The target is a SAP domain-containing protein from Stappiaceae.

Target sequence: MTETDLDLIEGSIYFLKIPELKQLLTDAGIKPTGSKQTMINSLIAYVKGDSTRPSAPQFTDGERALRQKANQYDPTVFIVPGVYTNNRKSRELFLTLIGRHFSFTTYGMDWIKDRWAEGTCPTYQAFAEFWQEEYLRRKNNGAFKSKQTLQRVQFFRAMKDRNLSKGELEDAWAREREHHATRAIASIRMIIENRSKA

Starting minibinder sequence: NDEEEDFNKFLLREILEDQDELSDAEIDKLIDILMNGGDDEEIDELIKELRKMFGVDFVDREEIEDIREDNKGDPAKVLEAFLEFLMDV

Modelled complex:
């Protein structure tokens, strides 16, 4: 796989629909579960062939059980994959650290998953600081960090001032999406086929 | 204004359609509850659907109510605020 192929895929994969993502994952032998972002992340990881990508810190089963029972809801405790859940106790801690406006958001969860993918675990305190900072940034200044899985809405917002009808917007999107999706699907399928030959 | 409200409602519909296979009637109901509120059961169902769509337990009743209250009296701004909320979760 060339760098150009990876650039094409990363630039266009967010244009794919959920059924298309599920089919590609199935063709690659990967379970097509989770959110749209999770499926996209799985396909990108597959395309990169990177099984040695830094992973979250590893803990023994005994260490996980101990952390889950003792001090798992303290600002200095690490948010550990396979241990951490969005539950009442973690919510209560974040309400204490942040305030009543706290909620479990996709941007918060994606931030945690990104730290895990980088091979680190944030503490509850570090997550609370990120979440509150990002909340204030979005609330006060409207700095729009759109979720890349929402390319369609980003496209429509960029065309707001063109005074297009719904039908015209839909037609314009269909053309834009097809351009990106066809190329991304073809590239990913070629990688799948080449690996099935190996 | 009515044009901005309609456009923001269109965008909100596109978000919801992109995230799940809901009927038009189900989406219309969710949008109505977002804009105008509802009883406790309606809001709980809205929260359940949003959590399902985005794959996380990210949505809080208080946050939905705060967004609506902060922008009350301006339907276009209520919709825009929910658009930004949903696009950022």
């Amino acid at each position: 796989m060339t760098e150009t192929d990876l650039d094409l895929i990363e630039g266009s994969i967010y244009f794919l629909k959920i059924p298309e993502l599920k089919q590609l994952l199935t063709d690659a032998g990967i379970k097509p579960t989770g959110s749209k972002q999770t499926m996209i992340n799985s396909l990108i990881a597959y395309v990169k062939g990177d099984s040695t990508r830094p992973s979250a810190p590893q803990f023994t089963d005994g260490e996980r059980a101990l952390r889950q029972k003792a001090n798992q809801y303290d600002p200095t405790v690490f948010i550990v994959p396979g241990v951490y859940t969005n539950n009442r106790k973690s919510r209560e801690l974040f309400l204490t650290l942040i305030g009543r406006h706290f909620s479990f958001t996709t941007y918060g969860m994606d931030w945690i998953k990104d730290r895990w993918a980088e091979g680190t675990c944030p503490t509850y305190q570090a997550f609370a600081e990120f979440w509150q900072e990002e909340y204030l940034r979005r609330k006060n200044n409207g700095a729009f960090k759109s979720k890349q899985t929402l390319q369609r809405v980003q496209f429509f917002r960029a065309m707001k001032d063109r005074n297009l009808s719904k039908g015209e917007l839909e037609d314009a999107w269909a053309r834009e999406r097809e351009h990106h999706a066809t190329r991304a699907i073809a590239s990913i399928r070629m990688i799948i086929e080449n690996r099935s030959k190996a | 204004n009515d044009e901005e409200e309609d456009f923001n409602k269109f965008l909100l519909r596109e978000i919801l359609e992109d995230q799940d296979e809901l009927s038009d009637a189900e989406i219309d109901k969710l949008i109505d509850i977002l804009m105008n509120g509802g009883d406790d059961e309606e809001i709980d169902e809205l929260i359940k659907e949003l959590r399902k769509m985005f794959g996380v337990d990210f949505v809080d009743r208080e946050e939905i109510e705060d967004i609506r209250e902060d922008n009350k009296g301006d339907p276009a701004k209520v919709l825009e605020a929910f658009l930004e909320f949903l696009m950022d979760v």

Every structure described here, and every gain, loss or tie in binding, is computed rather than measured.

## Phe54 to Val

The first variant changes binder Phe54 to Val in helix 3, where the ring only grazes target Lys147. With this mutation, the modelled complex seems more loosely bound, so the starting design remains the baseline. No reliable binding pose emerges. Such a faint contact hardly explains the loss, though the ring may support the binder's own fold.

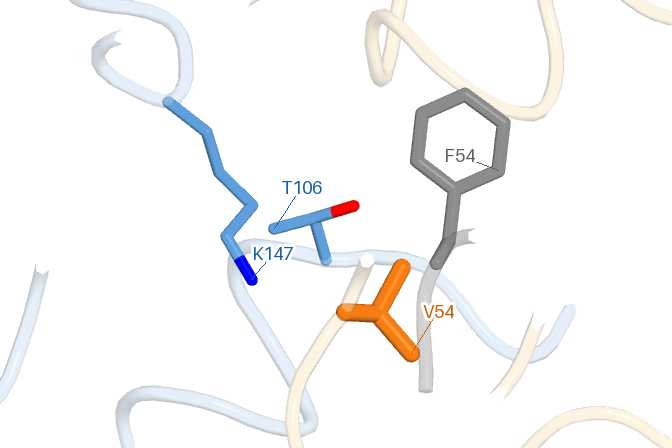
Phe54 to Val near target Thr106 and Lys147, with the old side chain gray, the new one orange and target residues blue. The close-ups each come from a single predicted structure, whose polar contacts are dashed; the text follows the consensus of the predictions, so the two can differ.

## Asp18 to Phe

Binder Asp18, in helix 1, sits at the edge of target Ile18, Lys36 and Thr149. Introducing Phe here is predicted to lower binding, and the mutation is dropped. The binder can no longer be placed with confidence. A bulky, uncharged ring may be a poor substitute for a small acid near a lysine.

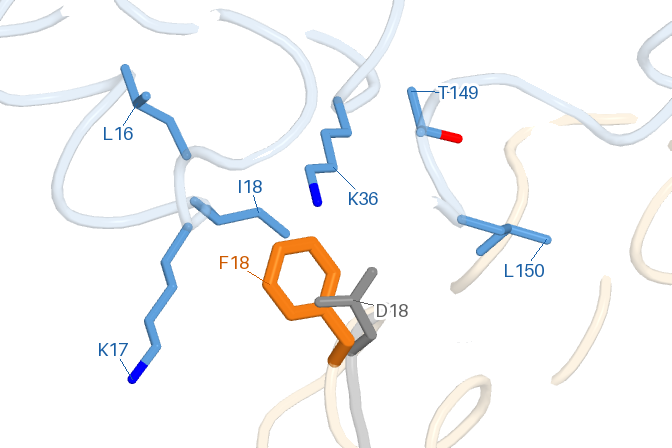
Asp18 to Phe, laid onto the baseline pose, with target Leu16, Lys17, Ile18, Lys36, Thr149 and Leu150.

## Glu84 to Asp

In helix 5, binder Glu84 forms a salt bridge with target Arg157. When it is shortened to Asp, predicted binding stays about the same, and the baseline keeps Glu. The bridge survives, suggesting that either acid can serve, although the pose shifts and binder Leu11 loses contact with target Val153.

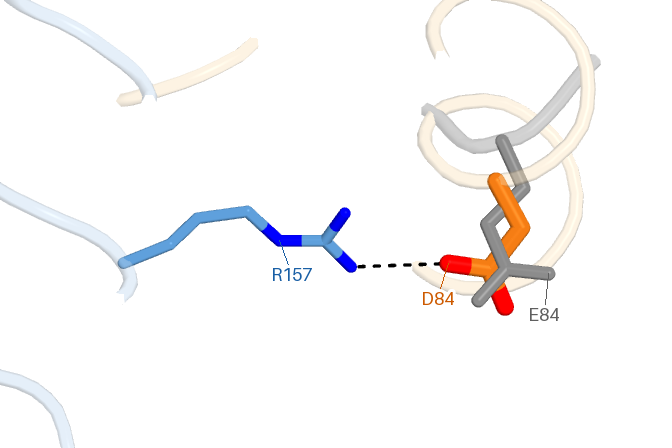
Glu84 to Asp beside target Arg157, with the old binder laid onto the new pose.

## Phe7 to Ile

Binder Phe7, in helix 1, rests against target Lys160. With Ile in its place, the computed complex seems less tightly bound, so Phe stays. The variant has no dependable pose to inspect, but a branched side chain may cover the lysine's hydrocarbon stem less well than a flat ring.

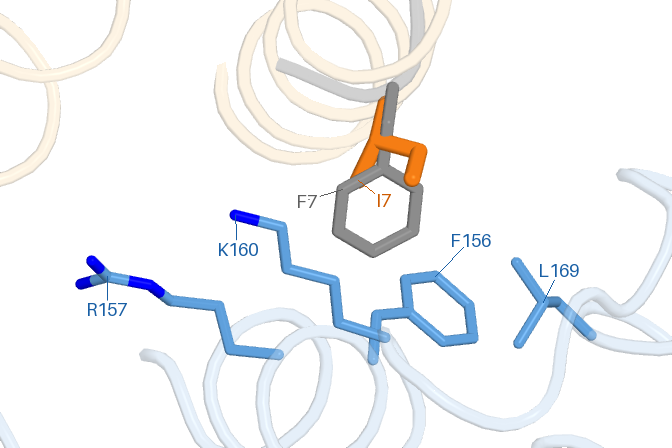
Phe7 to Ile, laid onto the baseline pose, with target Phe156, Arg157, Lys160 and Leu169.

## Glu14 to His and Glu63 to Gln

This variant combines Glu14 to His in helix 1 with Glu63 to Gln in helix 4. Binder Glu14 forms a salt bridge with target Arg152 and leans on Phe156, but also lies near the target's negatively charged Glu170. Binder Glu63 has no consistent partner. Introducing both mutations is predicted to raise binding greatly, and the variant becomes the baseline.

His14 hydrogen-bonds to target Arg152 and Glu170 and nestles against both, as well as Phe156, while Gln63 meets target Asn86. Elsewhere, binder Asp6 and Glu17 gain salt bridges to target Lys166 and Arg152 respectively, and binder Phe10 reaches Glu170. Replacing charge repulsion with a hydrogen bond is a plausible reason, but neither mutation is tested alone, so the credit belongs to the pair.

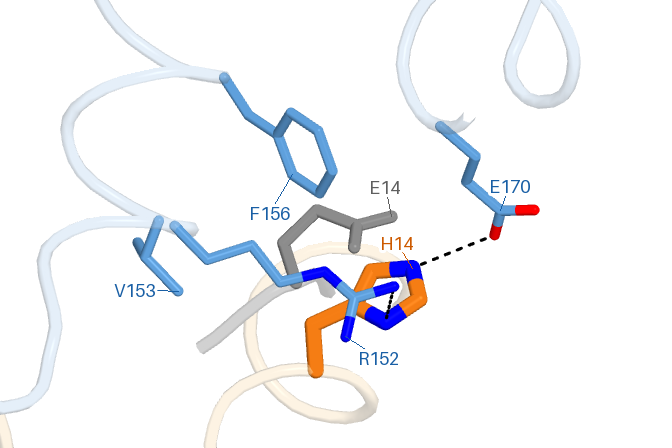
Glu14 to His among target Arg152, Val153, Phe156 and Glu170.

## Asp20 to Glu

Binder Asp20 lies in a loop and brushes target Ile18. When it becomes Glu, binding is expected to hold roughly steady, and the baseline stands. The longer acid makes the same marginal contact, so its extra reach apparently adds little.

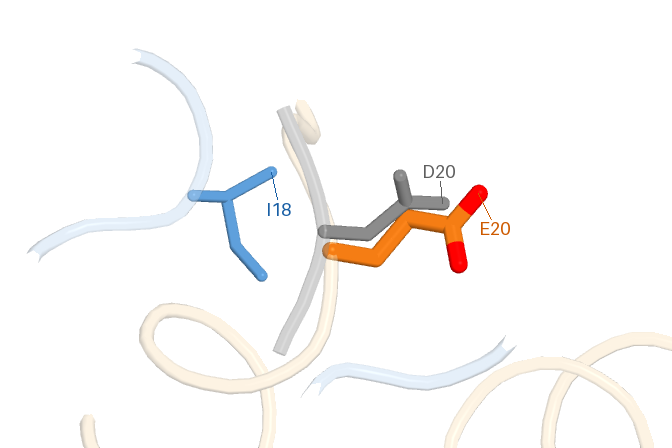
Asp20 to Glu beside target Ile18.

## Asp88 to Lys

Binder Asp88, in helix 5, hydrogen-bonds to target Thr106. With its charge reversed by Lys, the modelled complex seems about as tightly bound, and Asp is retained. Lys88 bonds to Thr106 backbone to backbone. That link needs no particular side chain, which may explain the tolerance.

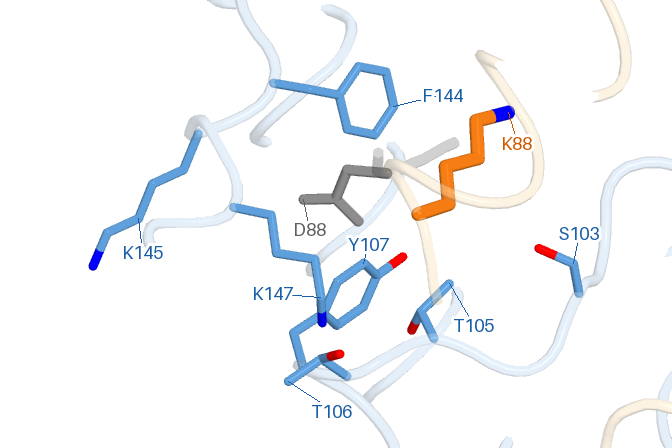
Asp88 to Lys with nearby target residues, including Thr105, Thr106, Tyr107 and Phe144.

## Phe7 to Tyr

Changing binder Phe7 to Tyr adds a hydroxyl to the ring lying against target Lys160. Introducing it leaves predicted binding essentially intact, and the baseline keeps Phe. Tyr7 only skims target Phe156 and Leu169, and binder Leu11 loses its packing against target Val153 and Arg157. Alongside the Ile result on the earlier baseline, this suggests a preference for an aromatic ring.

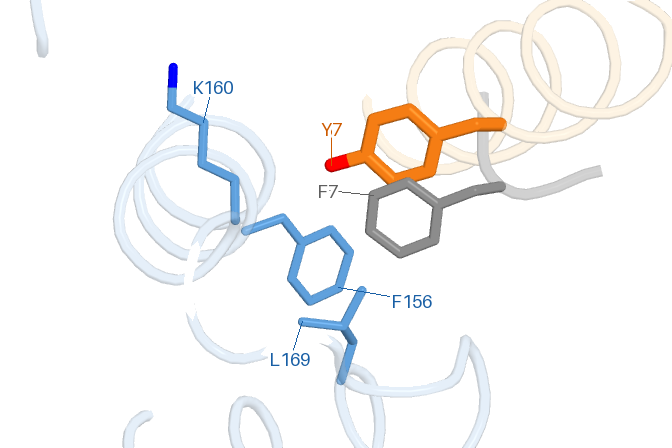
Phe7 to Tyr near target Phe156, Lys160 and Leu169.

## Met53 to Tyr

Binder Met53, in helix 3, makes glancing contact with target Ser35. When Tyr replaces it, binding is expected to weaken, so Met stays.

Tyr53 grazes target Ile18, and binder His14 gains a backbone hydrogen bond to target Arg152. However, binder Gln19 loses its hydrogen bond to the backbone of target Thr149, and binder Glu21 lets go of target Ile18 and Lys22. The rigid ring may disturb that stretch of the binder.

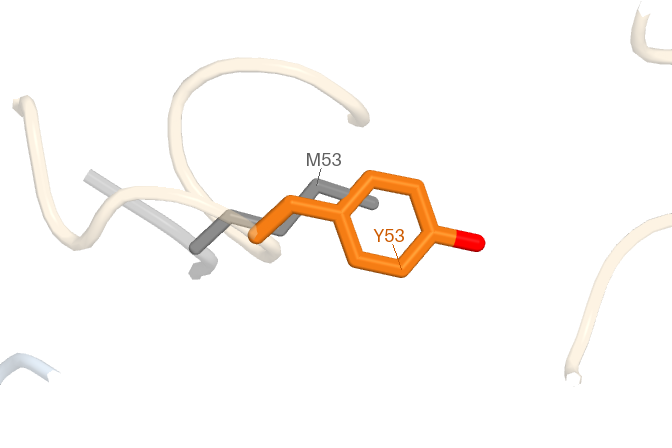
Met53 to Tyr, with no target residue close enough to draw.

## Val89 to Leu

The binder's C-terminal residue, Val89, lightly touches target Thr105. With Leu there, the computed complex seems more tightly bound, and the mutation joins the baseline.

Leu89 makes a backbone hydrogen bond to target Thr106. Binder Phe7 adds packing against target Phe156 and Arg157, and binder Asp66 forms a salt bridge with target Arg100. Val made a backbone bond to Thr106 in the starting design too, so the benefit may come from how the whole binder sits.

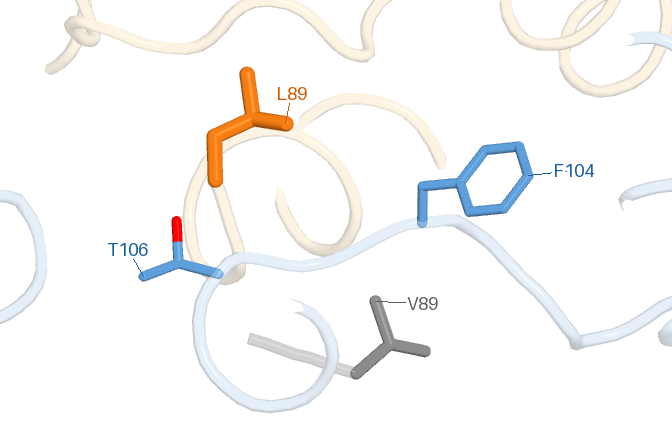
Val89 to Leu near target Phe104 and Thr106, with the old binder laid onto the new pose.

## Met53 to Gln

Binder Met53 now lies just within reach of target Ser35 and Lys36. Introducing Gln is predicted to lower binding, and the variant is set aside. Gln53 still brushes Ser35, while binder Phe7 loses contact with target Arg157. Since both Tyr and Gln fare worse, a flexible, nonpolar side chain may best suit the binder's own packing here.

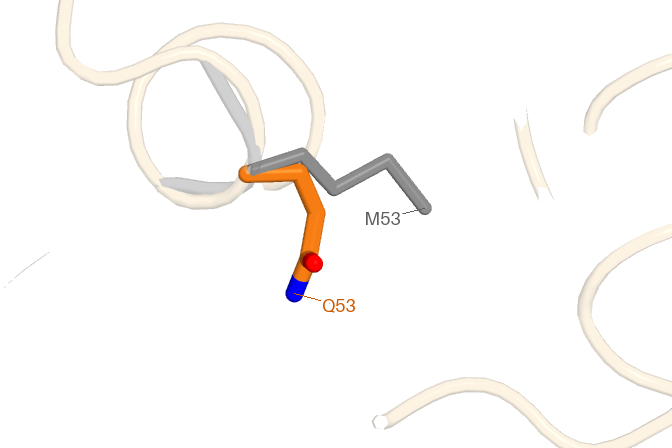
Met53 to Gln, with no target residue near enough to show.

## Asp20 to Ser

Binder Asp20 still has only a faint contact with target Ile18. When this loop residue becomes Ser, binding is expected to strengthen, and the mutation is carried forward.

Ser20 touches Ile18 just as lightly, but binder Asp18 gains a salt bridge to target Lys36. Given that Glu made little difference at position 20, removing the negative charge may be what helps the neighboring acid settle against the lysine.

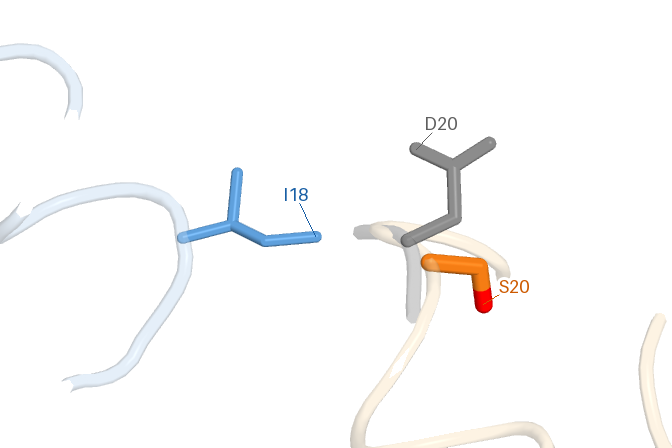
Asp20 to Ser beside target Ile18.

## Gln19 to His

Binder Gln19, in helix 1, rests on target Thr149. With His substituted, the modelled complex seems about as tightly bound, leaving the baseline unchanged.

His19 hydrogen-bonds to Thr149 and lies against it and target Leu150, while binder Glu21 adds packing with target Lys22. Losses may offset these gains: binder His14 stops packing against target Glu170, and binder Asp18 gives up its bridge to target Lys36 and its packing with Arg152.

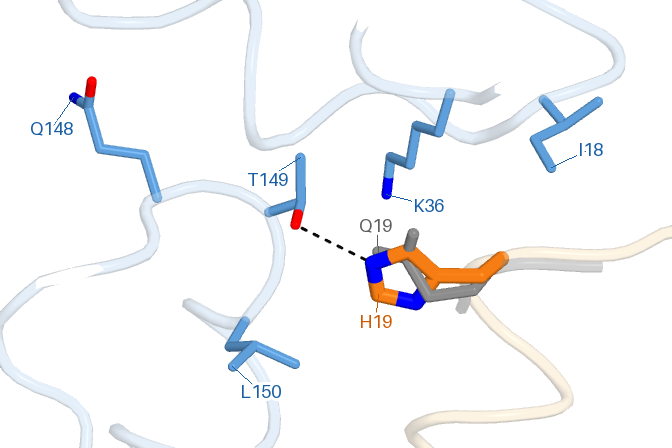
Gln19 to His among target Ile18, Lys36, Gln148, Thr149 and Leu150.

## Gln19 to Leu

Changing binder Gln19 to Leu makes the side chain beside target Thr149 nonpolar. Introducing it leaves predicted binding much the same, so Gln remains. Leu19 leans on target Lys36 and Leu150 instead. Binder Glu4 and Asp88 gain salt bridges to target Lys160 and Arg138 respectively, but binder Asp18 loses its bridge to Lys36, apparently an even trade.

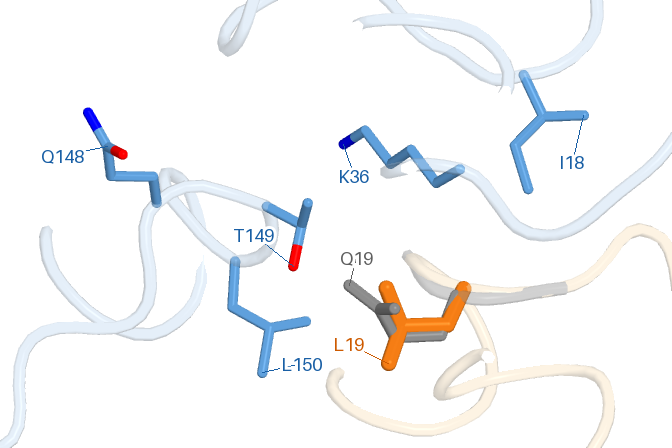
Gln19 to Leu among target Ile18, Lys36, Gln148, Thr149 and Leu150.

## Glu21 to Asn

Binder Glu21, in a loop, lies against target Ile18 and forms a salt bridge with target Lys22. When it becomes Asn, binding is expected to weaken, so Glu is kept.

Asn21 only skims target Ile18, Pro19 and Lys22, probably because it lacks both reach and charge. Binder His14 loses packing with target Glu170, and binder Asp18 loses its bridge to target Lys36 and packing with Arg152. New contacts from binder Phe58 to target Thr106 and binder Gln63 to target Ser103 do not appear to compensate.

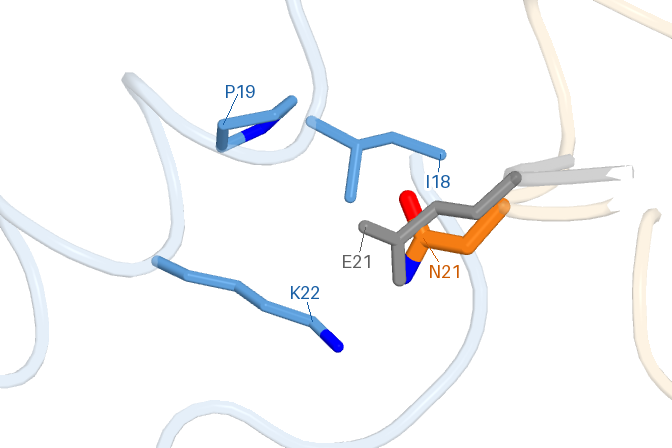
Glu21 to Asn near target Ile18, Pro19 and Lys22.

## What the predictions favor

The best design overall carries Glu14 to His, Asp20 to Ser, Glu63 to Gln and Val89 to Leu, and is predicted to bind far better than the start.

Final sequence: NDEEEDFNKFLLRHILEDQSELSDAEIDKLIDILMNGGDDEEIDELIKELRKMFGVDFVDREQIEDIREDNKGDPAKVLEAFLEFLMDL

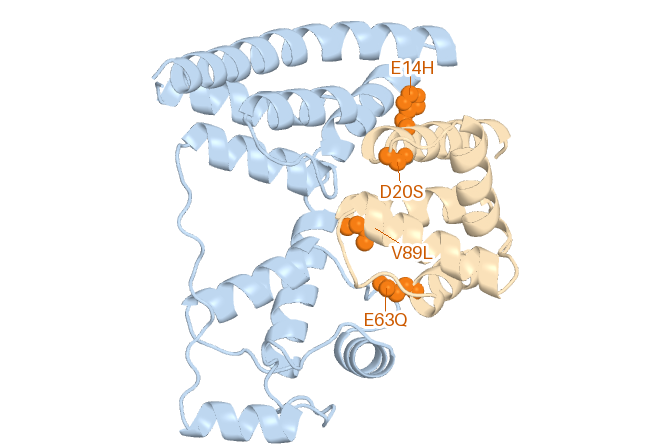
The final complex, with the target pale blue, the binder pale orange and side chains that differ from the start as orange spheres.

Binder helix 1 carries much of the modelled interface. Its hydrophobic Phe7, Phe10, Leu11 and Ile15 cover the target surface around Val153, Phe156 and Leu169. Beside them, His14, favored together with Gln63, hydrogen-bonds to both target Arg152 and Glu170. In a second patch, binder Phe58 lies against target Phe104 and Met109, while binder positions 88 and 89 hold target Thr106 through backbone bonds. Position 88 accepts either Asp or Lys, and 89 prefers Leu to Val.

Around these patches, the predictions favor acids that reach a positive partner. Binder Glu17 and Asp18 pair with target Arg152, Asp18 also with target Lys36, and Glu21 with target Lys22. Binder Asp66 and Asp70 engage target Arg100, with Asp66 also reaching target Arg91. At binder position 20, which has no such partner, small, neutral Ser does better.

The results argue against trading the binder's rings at 7 and 54 for smaller branched side chains, putting a bulky ring at 18, replacing the acid at 21 with a short amide, or swapping Met53 for Tyr or Gln. An acid facing target Glu170 is probably also best avoided.